Substitutions in a minibinder directed at the Tir chaperone

The starting design was a 77-residue minibinder with no reliably predicted placement on its target, the Tir chaperone of Citrobacter freundii. All structures were predictions, and every change in binding was estimated from them by a computational model, not measured.

Target sequence: MSSRSELLLERFAEKIGIGTISFNENRLCSFVIDEIYYISLSDTNDEYMMIYGVCGKFPTDNPNFALEILNANLWFRENGGPYLCYESGAQSLLLALRFPLDDVTPEKLENEIEVVVKSMENLYLVLHNQGITLENEHMKIEEISSNDNKHYYAGR

Starting binder sequence: MSYQLRLMLRYFEERARNPRLTVKDFLRRVVEKIEASEEPSEEQKRNKPFFEAVVSSPSSSSSSSSAALRKRLRPLQ

Predicted structure:
């Protein structure tokens, strides 16, 4: 039996030509954009679509960071975009956006995903301007474990 | 009252009089005032990069995003 959110995902996948995409057993549909921006989709009682951008681990040892995030939320939320939140199970900073599933098109979903991606990009710019790089920032998640040698290429 | 909170309240007051006022337009004016200031405060200097980042927020994307997403998006399990 297909819900509105499942039908939306089906139409979205068809529109952009990515084959089959669906919710898993936890009602999450996850993908990465540009190998950097990790996105998860979920629905709420088949009434709203939720888009989560996973920004990185929240630096819980910095009390000023939480205050900076709350300040940023004033402006992100009022701009009609996603809001910042903390997911305690994975100690992750998230950008979250929701929209109602009434009369929604695949184009609407695509546009809202782009809003979240751009908001993640802007968040990284703001944090990097303050000298903050999150652990597990997805734009910097790489598998480098196979190289244990450290070489100095430019003379130290 | 903090500088960012005072600005937010001013934005809400102005938006009540002009419902088409966007955060981008408002913060663009704030940045311009900071740049015109001979002696900007430490709060203004500290917050200016953040305001500039919000001004560059995603509101100008075109429909070409569909083709870009096809090449950019990789499903996860």
């Amino acid at each position: 039996m297909s819900s509105r959110s499942e039908l939306l995902l089906e139409r979205f996948a068809e529109k952009i030509g990515i084959g089959t995409i669906s919710f898993n057993e936890n009602r999450l549909c996850s993908f990465v954009i540009d190998e950097i921006y990790y996105i998860s989709l979920s629905d709420t009682n088949d009434e709203y679509m939720m888009i989560y951008g996973v920004c990185g681990k929240f630096p819980t040892d910095n009390p000023n960071f939480a205050l900076e995030i709350l300040n940023a939320n004033l402006w992100f939320r009022e701009n009609g975009g996603p809001y910042l939140c903390y997911e305690s199970g994975a100690q992750s900073l998230l950008l979250a956006l929701r929209f109602p599933l009434d009369d929604v098109t695949p184009e609407k979903l695509e546009n809202e995903i782009e809003v979240v991606v751009k908001s993640m990009e802007n968040l990284y710019l703001v944090l990097h301007n303050q000298g903050i790089t999150l652990e597990n920032e997805h734009m910097k998640i790489e598998e480098i474990s196979s190289n244990d040698n450290k070489h100095y290429y430019a003379g130290r | 009252m903090s500088y960012q909170l005072r600005l937010m309240l001013r934005y809400f007051e102005e938006r009540a009089r002009n419902p088409r006022l966007t955060v981008k337009d408002f913060l663009r004016r704030v940045v311009e005032k900071i740049e015109a200031s001979e002696e900007p405060s430490e709060e203004q200097k500290r917050n200016k990069p953040f305001f500039e980042a919000v001004v560059s927020s995603p509101s100008s994307s075109s429909s070409s995003s569909s083709a870009a997403l096809r090449k950019r998006l990789r499903p996860l399990q």

Each step altered the parent sequence, meaning the best design up to that point, and was compared with it.

Step 1. Phe50Trp, in the binder's third helix, was favored by the calculation and carried forward. The binder now adopted a defined pose, with Trp50 resting against target Ile69, Ala72, Leu123 and Leu127. The larger indole ring probably filled this hydrophobic patch more completely than a phenyl ring could, providing an anchor.

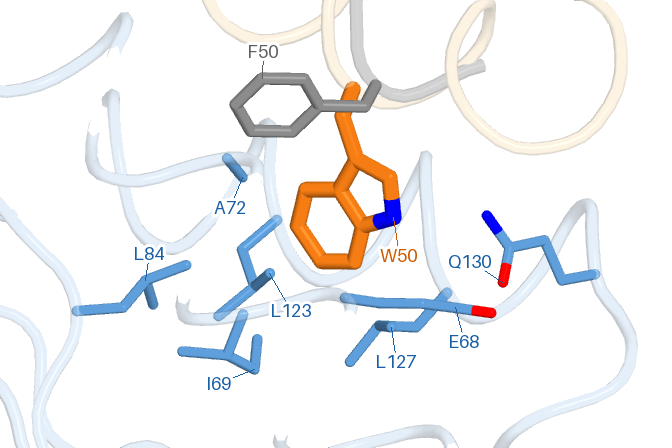
Phe50Trp near target Ile69, Ala72, Leu123 and Leu127, with the earlier binder overlaid on the new pose (old side chain gray, new orange, target residues blue). Dashes in these pictures mark polar contacts in a single prediction; a bond that most other predictions lack is treated as absent in the text.

Step 2. The loop substitutions Ser61Thr/Arg72Met were disfavored, and the parent sequence was kept. Ser61 had only grazed target Asn111, whereas Arg72 had lain against target Ile33, shared a backbone hydrogen bond with Asp34 and formed salt bridges with Asp34 and Glu114. The variant could not be placed reliably. Losing a positive charge beside these acidic residues was a plausible cause, although neither substitution was tested alone.

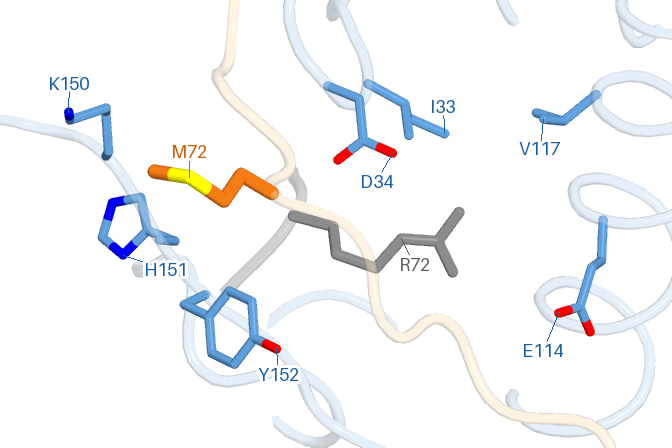
Arg72Met, shown with target Ile33, Asp34 and Glu114.

Step 3. Arg46Asp/Gln77Lys, in the third helix and at the C-terminus, was strongly disfavored and discarded. Arg46 had rested against target Glu68, and Gln77 had lacked a consistent partner. After the change, no dependable pose remained. Aspartate may have been repelled by that glutamate, but its effect could not be separated from the lysine's.

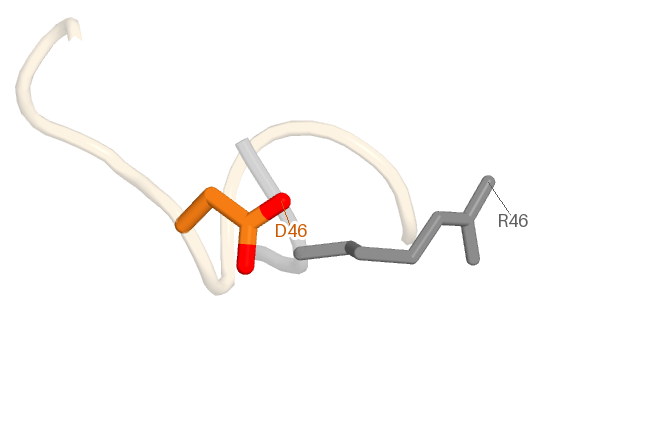
Arg46Asp, with the earlier binder overlaid on the new pose and no target residue near enough to draw.

Step 4. The calculation's response to Ser57Gln/Ser61Gly, in the loop after the third helix, was favorable, and both entered the parent sequence. Gln57 kept the serine's hydrogen bond to target Asn79, added one to the backbone of Pro82, and packed against Phe76 and Pro82. Position 61 merely traded a glancing contact with target Asn111 for one with Glu112. Glutamine's longer reach offered one explanation, though glycine's flexibility may also have mattered.

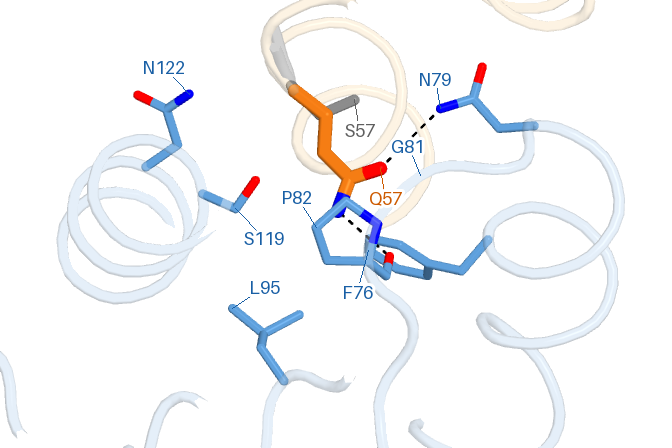
Ser57Gln among target Phe76, Asn79 and Pro82.

Step 5. Leu27Phe, in the second helix, was disfavored and not retained. Both side chains contacted target Trp75, but with phenylalanine present, binder Val23 and Phe26 lost that contact and binder Gln4 lost its hydrogen bond to target Asn71. New interactions with target Leu74 and Asn79 evidently did not compensate. The rigid ring may have crowded the binder residues gathered around the tryptophan.

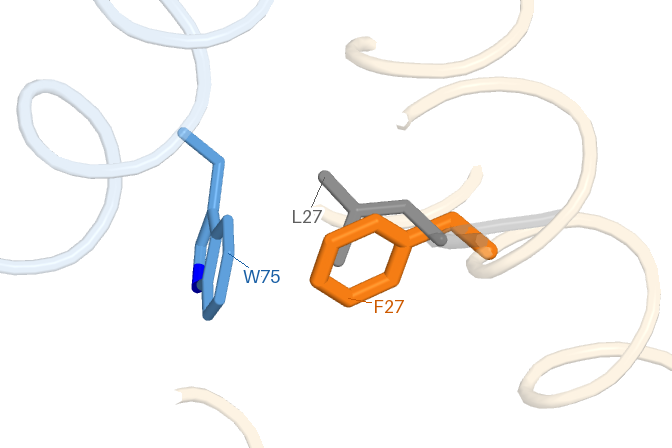
Leu27Phe beside target Trp75.

Step 6. With Ala53Trp, in the third helix, the calculation favored the parent sequence, which stayed in place. Alanine had touched target Phe76; tryptophan instead reached target Leu84, Leu95, Asn122, Leu123 and Val126 and hydrogen-bonded to the Ser119 backbone. However, binder Gln4 and Asn47 lost their hydrogen bonds to target Asn71, and binder Phe51 left target Trp75. Accommodating the bulky ring apparently came at the expense of the existing interface.

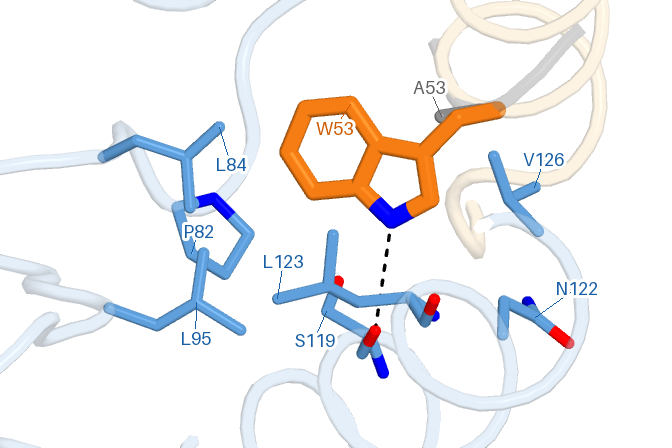
Ala53Trp with target Leu84, Leu95, Ser119, Asn122, Leu123 and Val126.

Step 7. Met8Leu/Phe12Arg/Ser66Ala was slightly favored and became the parent sequence. In the first helix, Leu8 preserved methionine's contact with target Trp75 and added Glu78, while Arg12 formed a salt bridge with that glutamate, against which phenylalanine had simply packed. In the loop, Ser66 had skimmed target Glu110, whereas Ala66 settled against hydrophobic target Ile16. Each change made chemical sense, but the small gain could not be assigned to any one.

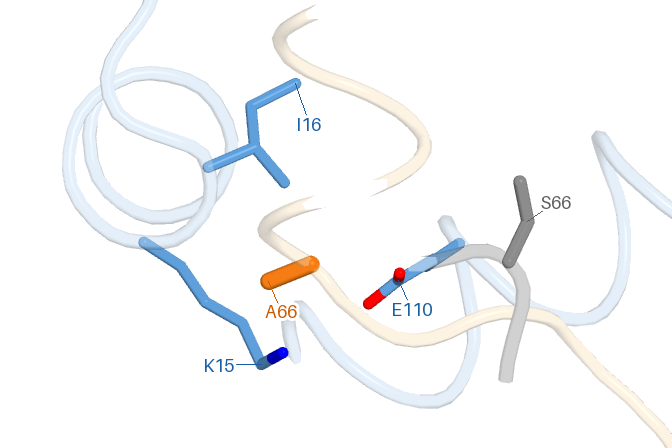
Ser66Ala near target Lys15, Ile16 and Glu110, with the earlier binder overlaid on the new pose.

Step 8. Tyr11Arg/Trp50Asn was heavily disfavored and dropped. In the first helix, Tyr11 had packed against target Trp75 and Glu78. Trp50 had hydrogen-bonded to target Glu68 and covered Ile69, Ala72, Phe76, Leu123 and Leu127. Without these aromatic residues, the binder's placement became uncertain. A small, polar asparagine seemed ill suited to the hydrophobic patch, consistent with step 1, although losing the tyrosine may have contributed.

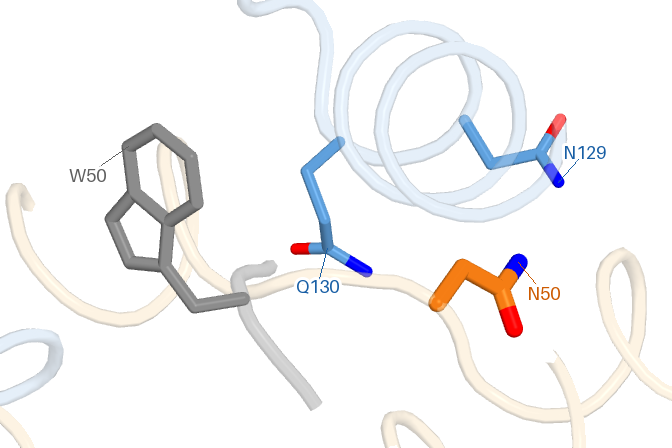
Trp50Asn with target Asn129 and Gln130, the earlier binder overlaid on the new pose.

Step 9. Asn47Gln/Val54Gln/Arg74Met was disfavored by the calculation, leaving the parent sequence unchanged. In the third helix, Gln47 lost asparagine's hydrogen bond to target Asn71, while Gln54 kept valine's contacts with target Trp75 and Phe76 and gained hydrogen bonds to Asn79. In the binder's strand, Met74 maintained backbone pairing with target Val32 but lacked arginine's salt bridge to target Glu35. Binder Trp50 also parted from target Ile69. These losses may together have outweighed the new bonds.

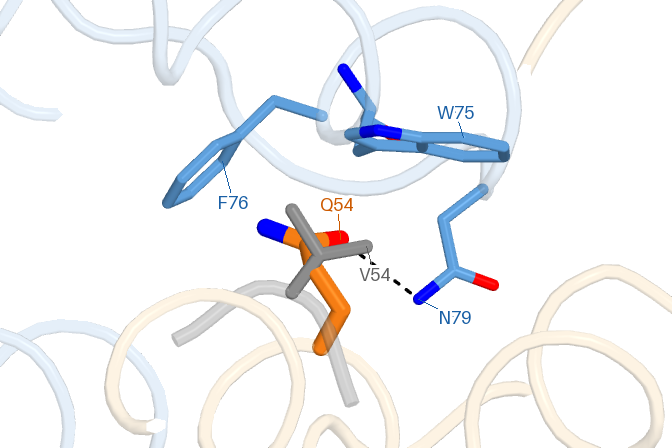
Val54Gln alongside target Trp75, Phe76 and Asn79.

Step 10. Val31Ile, in the second helix, was neither favored nor disfavored and was not adopted. Neither side chain engaged the target consistently. Contacts shifted elsewhere, with binder Trp50 exchanging target Leu123 for Leu84, but without a clear net effect.

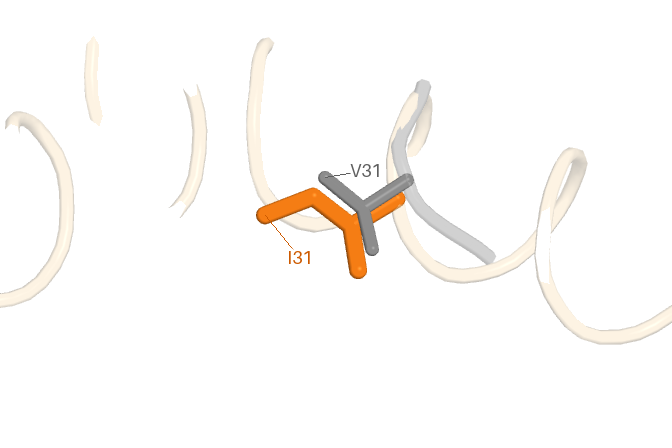
Val31Ile, with no target residue near enough to draw.

Step 11. Leu8Phe/Phe51Tyr/Leu76Arg was essentially neutral in the calculation, so the parent sequence stood. Phe8 added target Leu74 to leucine's contacts, and Tyr51, in the third helix, met target Trp75 as phenylalanine had. Near the C-terminus, Arg76 kept leucine's contacts and gained a salt bridge to target Glu143 and a hydrogen bond to His151. Losses elsewhere, including the salt bridge between binder Arg12 and target Glu78, may have offset these additions.

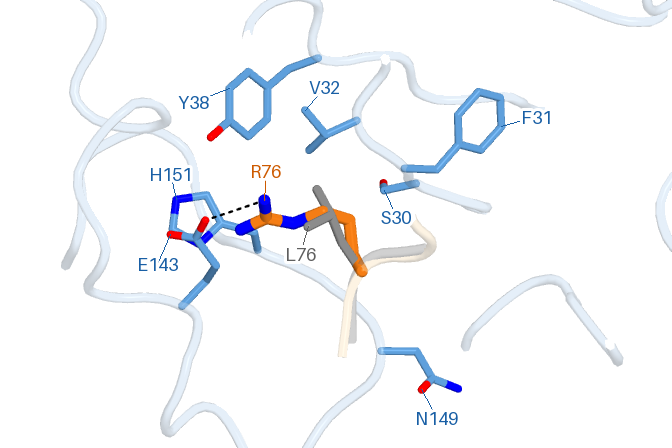
Leu76Arg with target Ser30, Phe31, Tyr38, Glu143 and His151.

Step 12. Val31Ile/Ala68Ser was favored by a slight margin, and both substitutions were kept. Position 31 still had no steady target partner. In the loop, Ser68 hydrogen-bonded to target Glu110, where alanine had made no lasting contact, and neighboring Leu69 and Arg70 gained hydrogen bonds to target Glu110 and the Lys15 backbone, respectively. Because Val31Ile alone had been neutral in the same parent sequence, the serine hydroxyl was the likelier source of the gain.

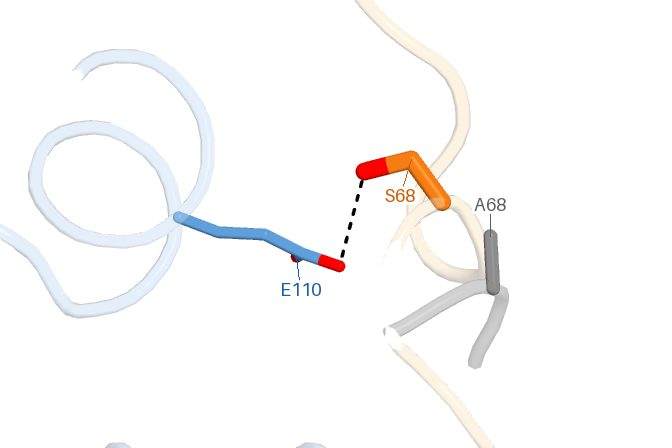
Ala68Ser beside target Glu110, with the earlier binder overlaid on the new pose.

Step 13. The loop substitution Ser60Ala made little difference to the calculation and was set aside. Serine had only brushed target Lys108 and Glu112; alanine did likewise and also grazed Val115. Other contacts came and went, and this peripheral hydroxyl appeared dispensable.

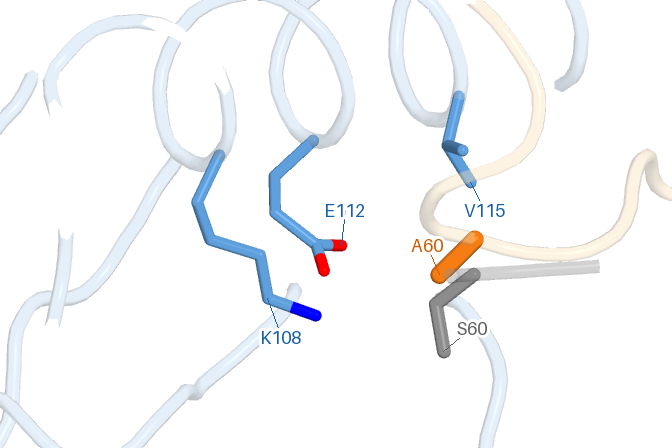
Ser60Ala near target Lys108, Glu112 and Val115.

Step 14. Leu76Arg alone was about as favorable as the parent sequence and was not carried forward. Arginine retained leucine's backbone hydrogen bond with target Ser30 and its packing against Phe31 and Tyr38, and also reached target Val32, Tyr153 and the Met139 backbone. Meanwhile, binder Trp50 gained target Phe65 but lost Phe76, Val126 and Leu127. As in step 11, additional contacts at position 76 brought no predicted improvement in binding.

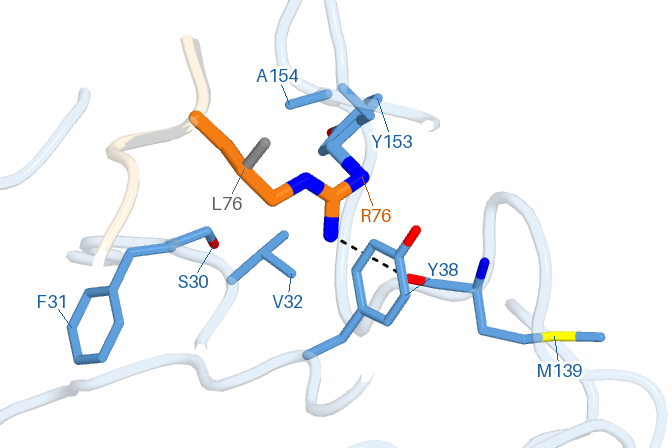
Leu76Arg with target Ser30, Phe31, Val32, Tyr38, Met139 and Tyr153.

The best design emerged from step 12 and carried Met8Leu/Phe12Arg/Val31Ile/Phe50Trp/Ser57Gln/Ser61Gly/Ser66Ala/Ala68Ser. The calculation strongly favored it over the starting design, and its interface was predicted with moderate confidence.

Final binder sequence: MSYQLRLLLRYREERARNPRLTVKDFLRRVIEKIEASEEPSEEQKRNKPWFEAVVSQPSSGSSSSAASLRKRLRPLQ

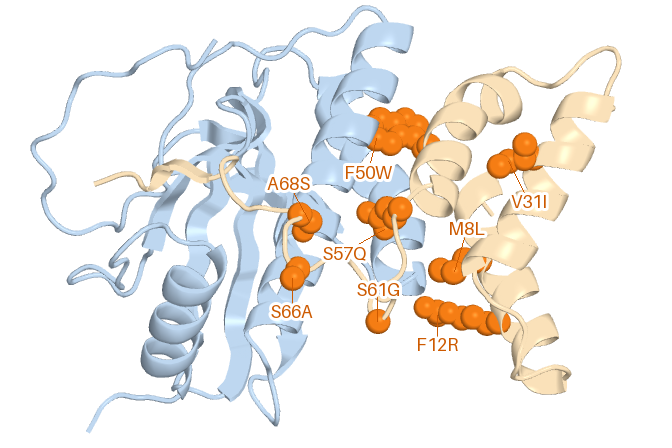
The whole final complex, with the target pale blue, the binder pale orange and the substituted side chains as orange spheres.

Overall, the predictions favored tryptophan at binder position 50, set against the hydrophobic patch around target Ile69, Ala72, Leu123 and Leu127. Binder Leu7, Leu8, Tyr11, Val23, Phe26, Leu27, Phe51 and Val54 supplied largely nonpolar surroundings for target Trp75. Toward the C-terminus, binder Leu69 and Leu73 covered target Phe12 and Ile33, and binder positions 72, 74 and 76 paired through their backbones with target Asp34, Val32 and Ser30.

The favored design also placed arginines at 12, 72 and 74 opposite target carboxylates, and used Asn47, Gln57 and Ser68 to hydrogen-bond to target Asn71, Asn79 and Glu110, respectively, although the evidence for these came from combined substitutions. The predictions argued against aromatic bulk at 27 and 53, where leucine and alanine were preferred. Less directly, they discouraged an acidic residue at 46, a small polar residue at 50 and loss of charge at 72 or 74. Extra contacts generally offered little predicted benefit when they displaced established ones.